The binder covers a largely helical surface near the N terminus of a DeoR-like protein with a helix-turn-helix domain, from Bacteroidota. This surface mixes hydrophobic side chains with charged and polar ones.

The target sequence, which may be one domain of the protein, is: MLKGERQALILSKLQEDKKVLSSDLSMQLNVSEDTIRRDLKELASEGKLLKVHGGAIITSQNLYAYKENEIYDHDKKL

The starting binder, a nanobody of 114 residues, is: QVQLQESGGGLVQAGGSLRLSCAASGSSTKMLTIGWYRQAPGKQREFVAISLKRGGFAAGSVKGRFTISRDNAKNTVYLQMNSLEPEDTAVYYCNVVLNGKAYWGQGTQVTVSA

The predicted pose of the binder on its target:
Amino acid sequence: MLKGERQALILSKLQEDKKVLSSDLSMQLNVSEDTIRRDLKELASEGKLLKVHGGAIITSQNLYAYKENEIYDHDKKL
Amino acid sequence: QVQLQESGGGLVQAGGSLRLSCAASGSSTKMLTIGWYRQAPGKQREFVAISLKRGGFAAGSVKGRFTISRDNAKNTVYLQMNSLEPEDTAVYYCNVVLNGKAYWGQGTQVTVSA
Repeated sequence: MLKGERQALILSKLQEDKKVLSSDLSMQLNVSEDTIRRDLKELASEGKLLKVHGGAIITSQNLYAYKENEIYDHDKKL
Repeated sequence: QVQLQESGGGLVQAGGSLRLSCAASGSSTKMLTIGWYRQAPGKQREFVAISLKRGGFAAGSVKGRFTISRDNAKNTVYLQMNSLEPEDTAVYYCNVVLNGKAYWGQGTQVTVSA
């Protein structure tokens, strides 16, 4: 499974569930938890999710999805 | 708590089709995220496809040939495999993760002859 495919799947699952756990993703996708943690770290650095203890949660409207001339708002509380 | 049963495997010639089923039973089986994996002899188990609540996601190596679907009334996920190639020969497994535990089916053999 390619990294880009795995990360797209993580975001799709996060969109449906609003929260994902690294341990659950590791077991579901049959990859190491370290691989999942690296994916979550990378996606968080790109603004596509919010890291939390043991996993990630969805961002409000994904701030990077706003157009360049729009004012982005503070994200929802965790 | 959850039991998974795969079916629909068999012998098929290259270019043929098969439909695999993964039936889930037990408590809290509705809307489960069920994945499909395969393992050829001497190789590691690899991801094939996963059924999300809405739609599905397939590995790039099978995208366009394999389609995943769900029947929530039967608690069953299907893997439609078209344009089969000898490289698709493997034991196919479904899985689910529920309450921090992984559940796997027993597997169904798919054999694609040249």

Numbering is sequential along each chain and follows no antibody scheme. All structures and binding changes described here are a computational model's predictions, not observations. Each design alters the binder in the running best and is compared with it, beginning from the starting nanobody.

The first design combines p.Ile50Tyr and p.Leu52Arg in CDR2 with p.Lys101Asp and p.Ala102Phe in CDR3, and is far inferior by the score. Originally, Ile50 lies against the target's Leu9 and Gln28, Leu52 against its Glu16, and Ala102 against its Met27, which Lys101 only grazes. The variant has no reliable pose, so its contacts are unknown. Three larger side chains may crowd the interface.

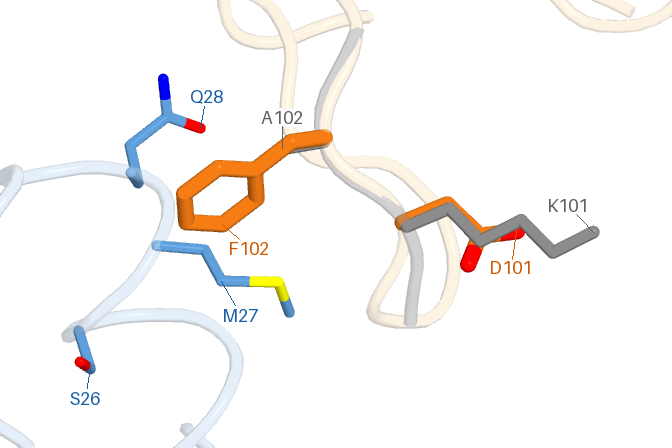
Changes p.Ala102Phe and p.Lys101Asp, overlaid on the earlier pose near target Ser26, Met27 and Gln28, with old side chains gray, new ones orange and target residues blue. Throughout, dashed lines are the polar contacts of just the one model drawn; only those that persist from model to model count as bonds in the text.

The next design carries p.Thr33Ile, p.Ile50Leu, p.Phe57Arg and p.Gly100Arg. The predicted effect is negative. Isoleucine cannot make the hydrogen bond from Thr33, in CDR1, to the target's Lys13. Arginine puts a charge where Phe57, in CDR2, covers the target's Glu5, Ala8 and Leu9. Either could be costly, but the model gives no dependable placement to examine.

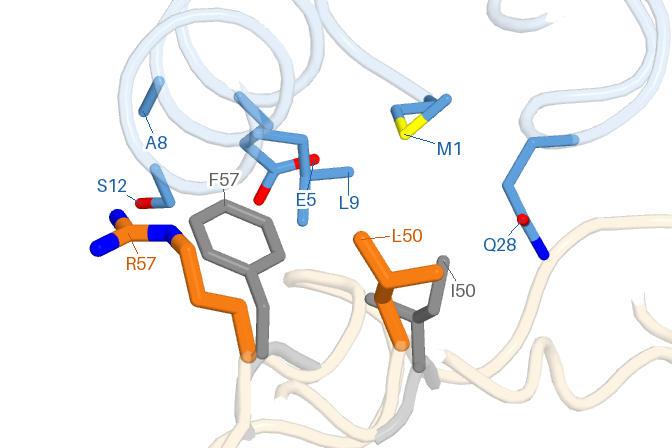
Changes p.Phe57Arg and p.Ile50Leu, with target Glu5, Ala8, Leu9 and Gln28.

Together, p.Ile50Leu, p.Asn95Asp and p.Val97Ile are predicted to impair binding severely. In CDR3, Asn95 hydrogen-bonds to both the backbone and side chain of the target's Gln28, while Val97 rests on its Asp24, Met27 and Gln28. Aspartate keeps the shape of asparagine but lacks its donor group, which may matter, although the new pose is unresolved.

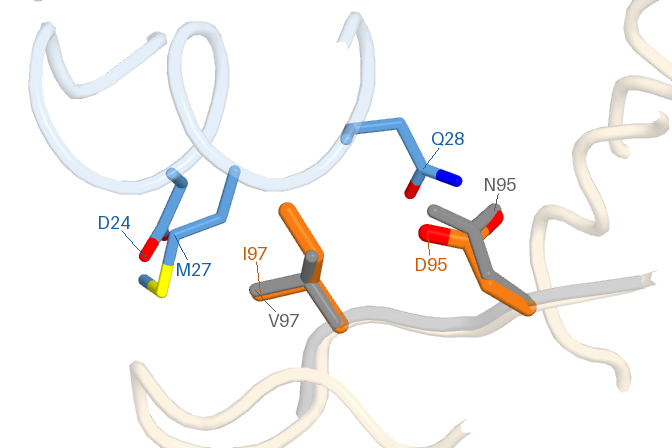
Changes p.Val97Ile and p.Asn95Asp, overlaid on the earlier pose beside target Asp24, Met27 and Gln28.

With p.Ile50Leu, p.Val97Ile and p.Lys101Ile, the predicted effect is strongly negative. Asn95 is intact this time, yet no credible pose emerges. Since Lys101 has little contact to lose, the fit of Ile50 and Val97 around the target's Gln28 may be sensitive even to conservative replacement. None of these changes is tested alone.

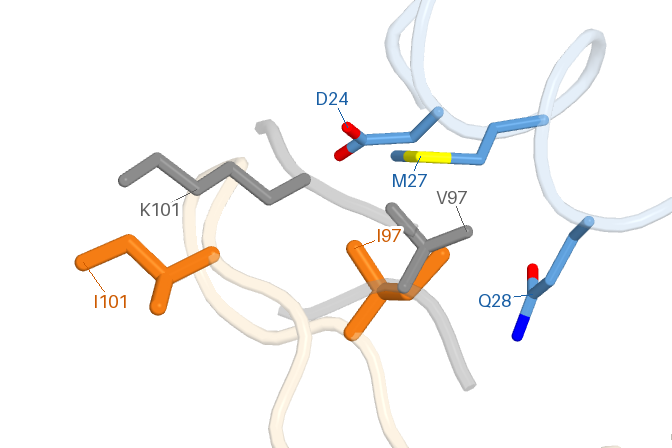
Changes p.Val97Ile and p.Lys101Ile, with target Asp24, Met27 and Gln28.

A design with p.Leu52Ile, p.Lys53Trp and p.Val97Leu is far inferior by the score. Lys53, in CDR2, forms a salt bridge with the target's Asp17 and lies against its Glu16, an acidic pair well suited to lysine. Tryptophan gives up that charge, while the other changes reshape two packing side chains. The resulting placement is too uncertain to interpret.

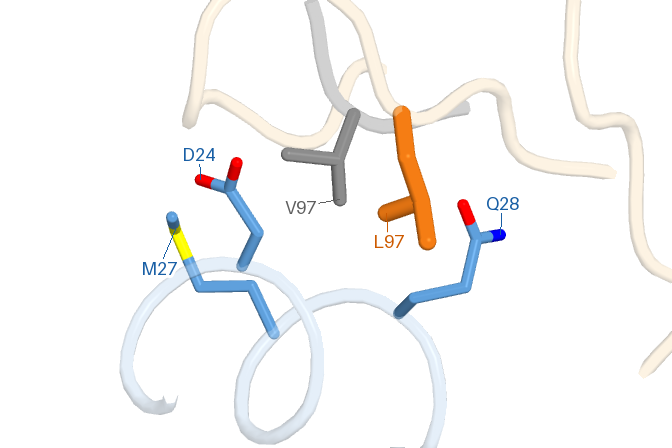
Change p.Val97Leu, overlaid on the earlier pose beside target Asp24, Met27 and Gln28.

On its own, p.Ala102Pro is predicted to impair binding. Alanine offers a small nonpolar contact to the target's Met27, and with proline the model cannot settle on a pose. Proline restricts the backbone and removes its amide hydrogen, which may disturb CDR3 in this particular sequence.

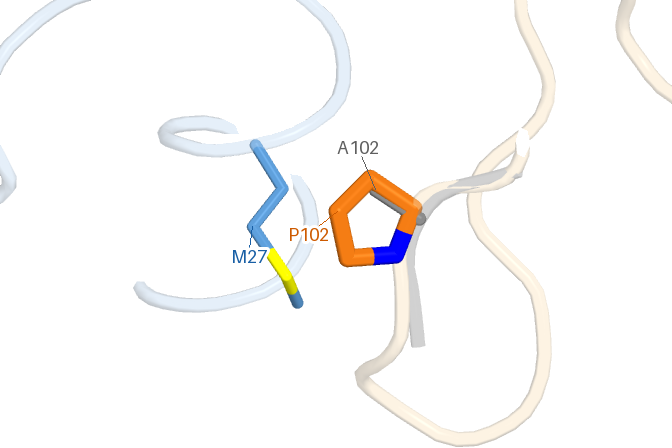
Change p.Ala102Pro, overlaid on the earlier pose next to target Met27.

The combination of p.Thr33Gln, p.Lys53Asn and p.Phe57Leu has a strongly negative predicted effect. It alters the binder's partner for the target's Lys13, removes the charge facing its Asp17, and shrinks the cover over its Ala8 and Leu9. With no trustworthy pose, these possible costs cannot be separated.

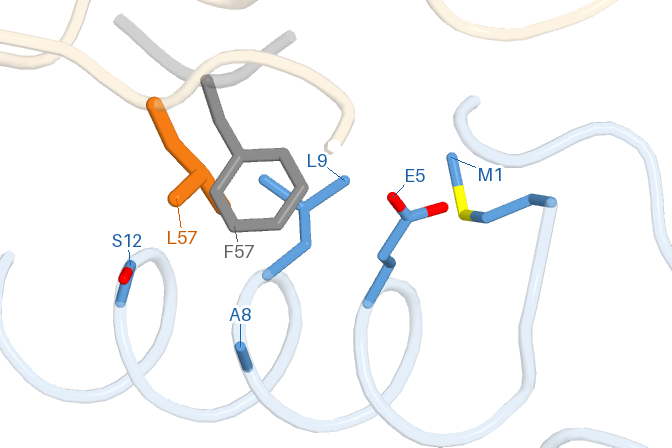
Change p.Phe57Leu, with target Glu5, Ala8, Leu9 and Ser12.

Introducing p.Thr33Val, p.Asn95Lys and p.Ala102Met is predicted to impair binding greatly. Valine lacks the hydroxyl with which Thr33 engages the target's Lys13. Lysine is longer than Asn95 and cannot both donate and accept hydrogen bonds at the target's Gln28, and methionine adds bulk beside its Met27. These are inferences from the old contacts, as the new arrangement is undefined.

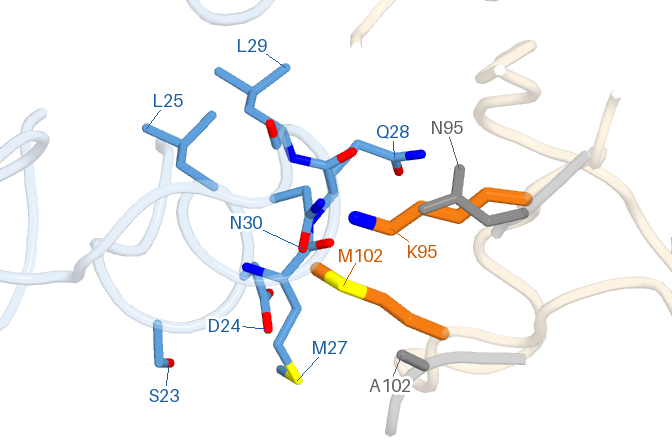
Changes p.Ala102Met and p.Asn95Lys, overlaid on the earlier pose near target Asp24, Met27, Gln28 and Leu29.

The design bearing p.Ile34Val, p.Phe57Ile and p.Ala58Ile is about level by the score. The pose shifts, and Ile57 keeps the packing on the target's Ala8 and Leu9 but not on Glu5. Val34 and Ile58, at positions previously without steady contact, brush the target's Gln28 and Glu5 respectively. An aromatic ring thus seems dispensable at position 57 in this combination. The starting nanobody remains the running best.

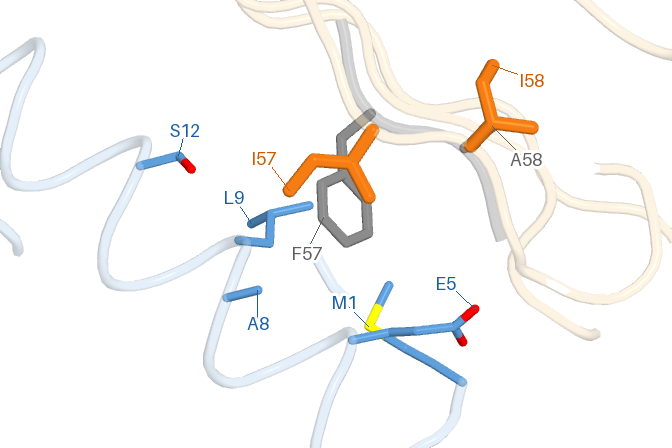
Changes p.Phe57Ile and p.Ala58Ile, with target Glu5, Ala8 and Leu9.

The single change p.Leu52Asn is far inferior by the score. Leu52 packs against the target's Glu16, and asparagine in its place leaves no well-defined complex. Although glutamate is charged, its side chain has a nonpolar stem, which leucine probably covers better than a small polar amide can.

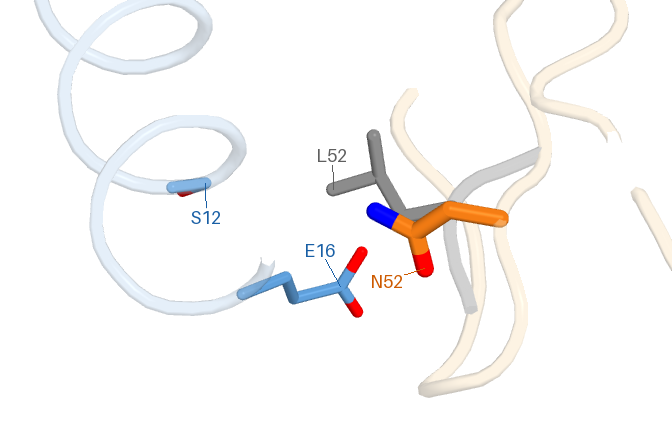
Change p.Leu52Asn, overlaid on the earlier pose near target Ser12 and Glu16.

For p.Arg54Leu, p.Asn95Glu, p.Lys101Gln and p.Ala102Leu, the predicted effect is strongly negative. Arg54, in CDR2, bonds to the target's Glu16 through its backbone, which leucine could also do in principle. However, the design removes two positive charges and puts an acid where Asn95 donates hydrogen bonds to the target's Gln28. No reliable pose shows which matters most.

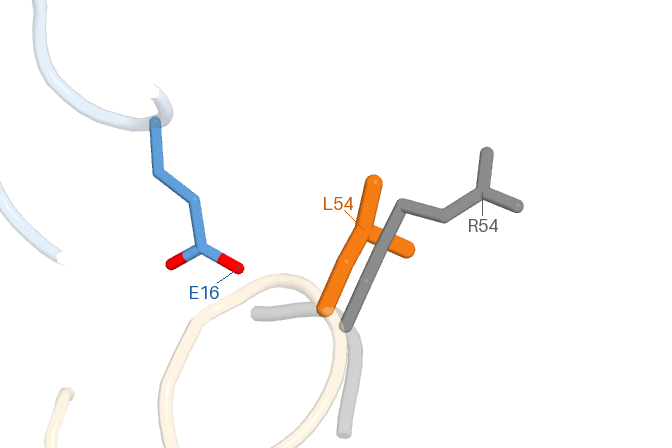
Change p.Arg54Leu, overlaid on the earlier pose next to target Glu16.

The single change p.Thr29Ile, in CDR1, is predicted to improve binding greatly. Neither residue touches the target steadily, so direct contact does not explain the result. Elsewhere, Thr33 gains packing and a backbone hydrogen bond with the target's Gln28, and Lys53 gains a bond to the backbone of its Glu16, while Phe57 loses its packing on Glu5. Isoleucine may favor a loop conformation that presents other residues better. This design becomes the running best.

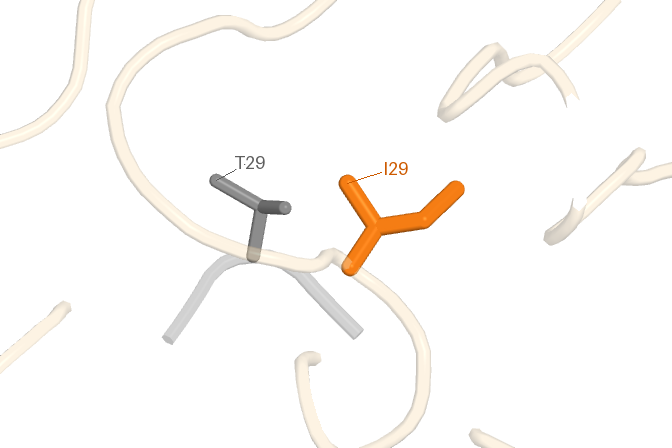
Change p.Thr29Ile, with no target residue close enough to be drawn.

Adding p.Ala58Ile, p.Gly100His and p.Ala102Pro gives a design superior by the score. Gly100 only skims the target's Asp24 and Met27, whereas His100 packs on Asp24 and hydrogen-bonds to it. Pro102 retains the contact with the target's Met27 and Ile58 grazes its Glu5, though the framework's Phe47 loses contact with its Leu9. Histidine is a plausible but unisolated source of the gain, and the earlier penalty for proline may depend on context. All three changes are carried forward.

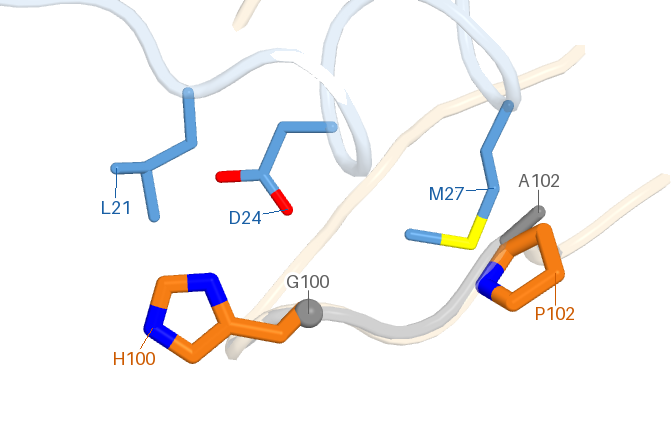
Changes p.Gly100His and p.Ala102Pro near target Leu21, Asp24 and Met27, with the old binder overlaid on the new pose.

Making p.Leu52Ile, p.Phe57Trp and p.Pro102Ile is predicted to impair binding severely. Leu52 by now touches the target's Ser12, Lys13 and Glu16, and isoleucine loses Lys13. Trp57 and Ile102 reach no new partners despite their size. The salt bridge from Lys53 to the target's Asp17 also disappears, as does the packing of framework Trp104 on its Asn30. Altered side-chain shapes may unseat contacts some distance away.

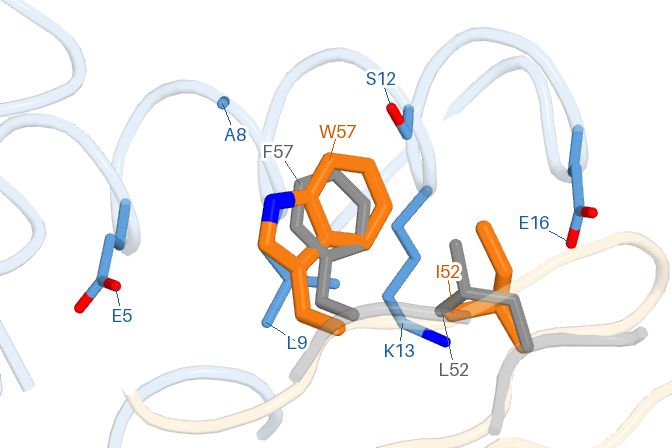
Changes p.Phe57Trp and p.Leu52Ile, with target Ala8, Leu9, Ser12, Lys13 and Glu16.

With p.Thr33Asp, p.Ile34Val, p.Gly55Ser and p.Pro102Gly, the predicted effect is positive. Asp33 turns the hydrogen bond with the target's Lys13 into a salt bridge, though it loses its contacts with Gln28 and sits near the like charge of Asp17. In CDR2, Ser55 keeps glycine's backbone bond to the target's Glu16 and adds one from its hydroxyl. Val34 and Gly102 make only marginal contact.

Elsewhere, Phe47 and Leu52 gain packing on the target's Leu9, and Arg54 on its Glu16. Lys53 loses some contact with that glutamate, and Val97 loses a backbone bond to the target's Gln28. The new polar pairings may outweigh the losses, and all four changes enter the running best.

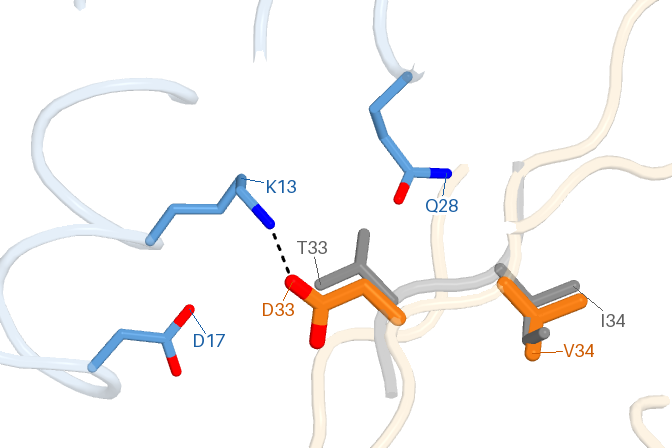
Changes p.Thr33Asp and p.Ile34Val, with target Lys13, Asp17 and Gln28.

The design with p.Asp33Asn, p.Ser55Thr, p.Val97Ile and p.Gly102Gln is far inferior by the score. Neutral Asn33 forfeits the salt bridge to the target's Lys13, and the side chain of Thr55 bonds to the backbone of its Asn69 instead of to Glu16. Ile97 keeps valine's partners, while Gln102 adds packing and a hydrogen bond at the target's Met27. In the framework, Tyr37 loses its packing on the target's Leu29 and Asn30, and Phe47 on its Leu9. The added contacts, including some from Lys53 and Phe57, apparently do not compensate.

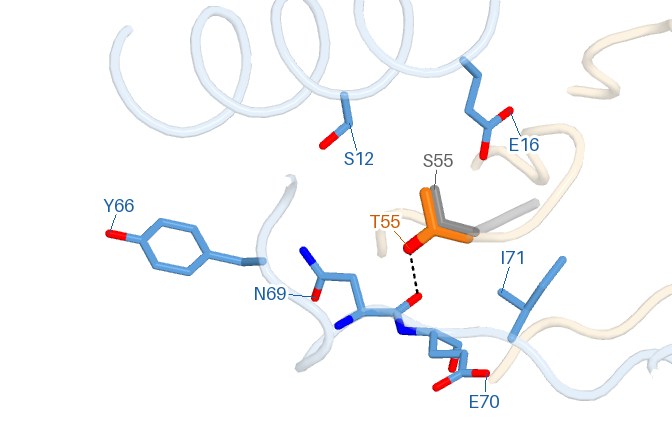
Change p.Ser55Thr near target Ser12, Glu16 and Asn69, with the old binder overlaid on the new pose.

Combining p.Leu52Asn, p.Ser55Phe, p.Ala59Thr and p.His100Asn has a strongly negative predicted effect. Leu52, now spanning the target's Leu9, Ser12, Lys13 and Glu16, receives a replacement that was already unfavorable alone. Phenylalanine lacks the hydroxyl of Ser55, and asparagine may not reproduce the bond from His100 to the target's Asp24. Ala59 has only slight contact with the target's Glu5. The variant cannot be placed with confidence.

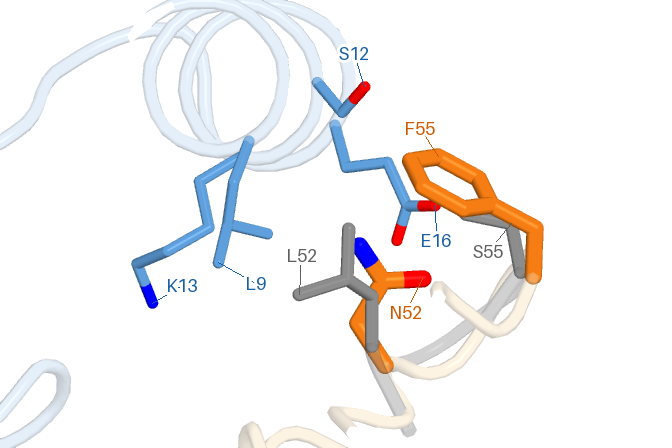
Changes p.Leu52Asn and p.Ser55Phe, overlaid on the earlier pose near target Leu9, Ser12, Lys13 and Glu16.

The best design overall differs from the start by p.Thr29Ile, p.Thr33Asp, p.Ile34Val, p.Gly55Ser, p.Ala58Ile, p.Gly100His and p.Ala102Gly. It is far superior by the score, and its interface is predicted with confidence.

Its sequence is: QVQLQESGGGLVQAGGSLRLSCAASGSSIKMLDVGWYRQAPGKQREFVAISLKRSGFIAGSVKGRFTISRDNAKNTVYLQMNSLEPEDTAVYYCNVVLNHKGYWGQGTQVTVSA

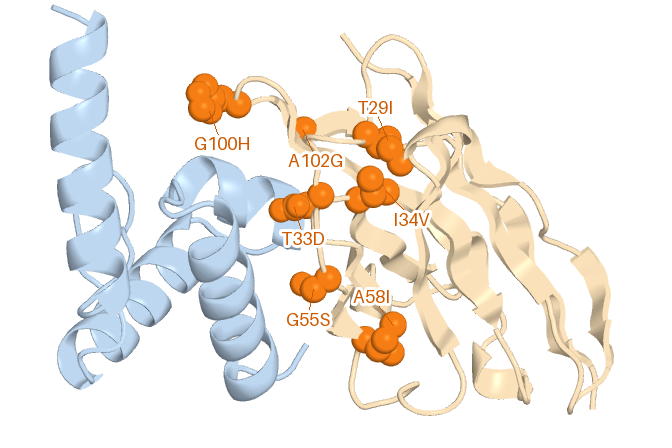
The final complex, with the target pale blue, the binder pale orange and side chains that differ from the start as orange spheres.

The predictions favor a binder that covers the target's Leu9 and its surroundings with hydrophobic side chains, here Phe47, Ile50, Leu52 and Phe57. Around that patch they favor matched polar partners: Asp33 for the target's Lys13, Lys53 for its Asp17, and the backbone of positions 53 to 55, with the Ser55 hydroxyl, for its Glu16. On the stretch from the target's Asp24 to Asn30, the favored binder uses the amide of Asn95 and the hydroxyl of Tyr37 for hydrogen bonds at Gln28, compact Val97 for packing, and His100 as a partner for Asp24. Isoleucine at binder position 29 is favored without touching the target.

The clearest thing to avoid is a small polar residue in place of Leu52. Designs that put a charge at position 95, remove the charge of Lys53, or replace Ile50 or Val97 also fare poorly in the predictions, although those changes are only tested alongside others.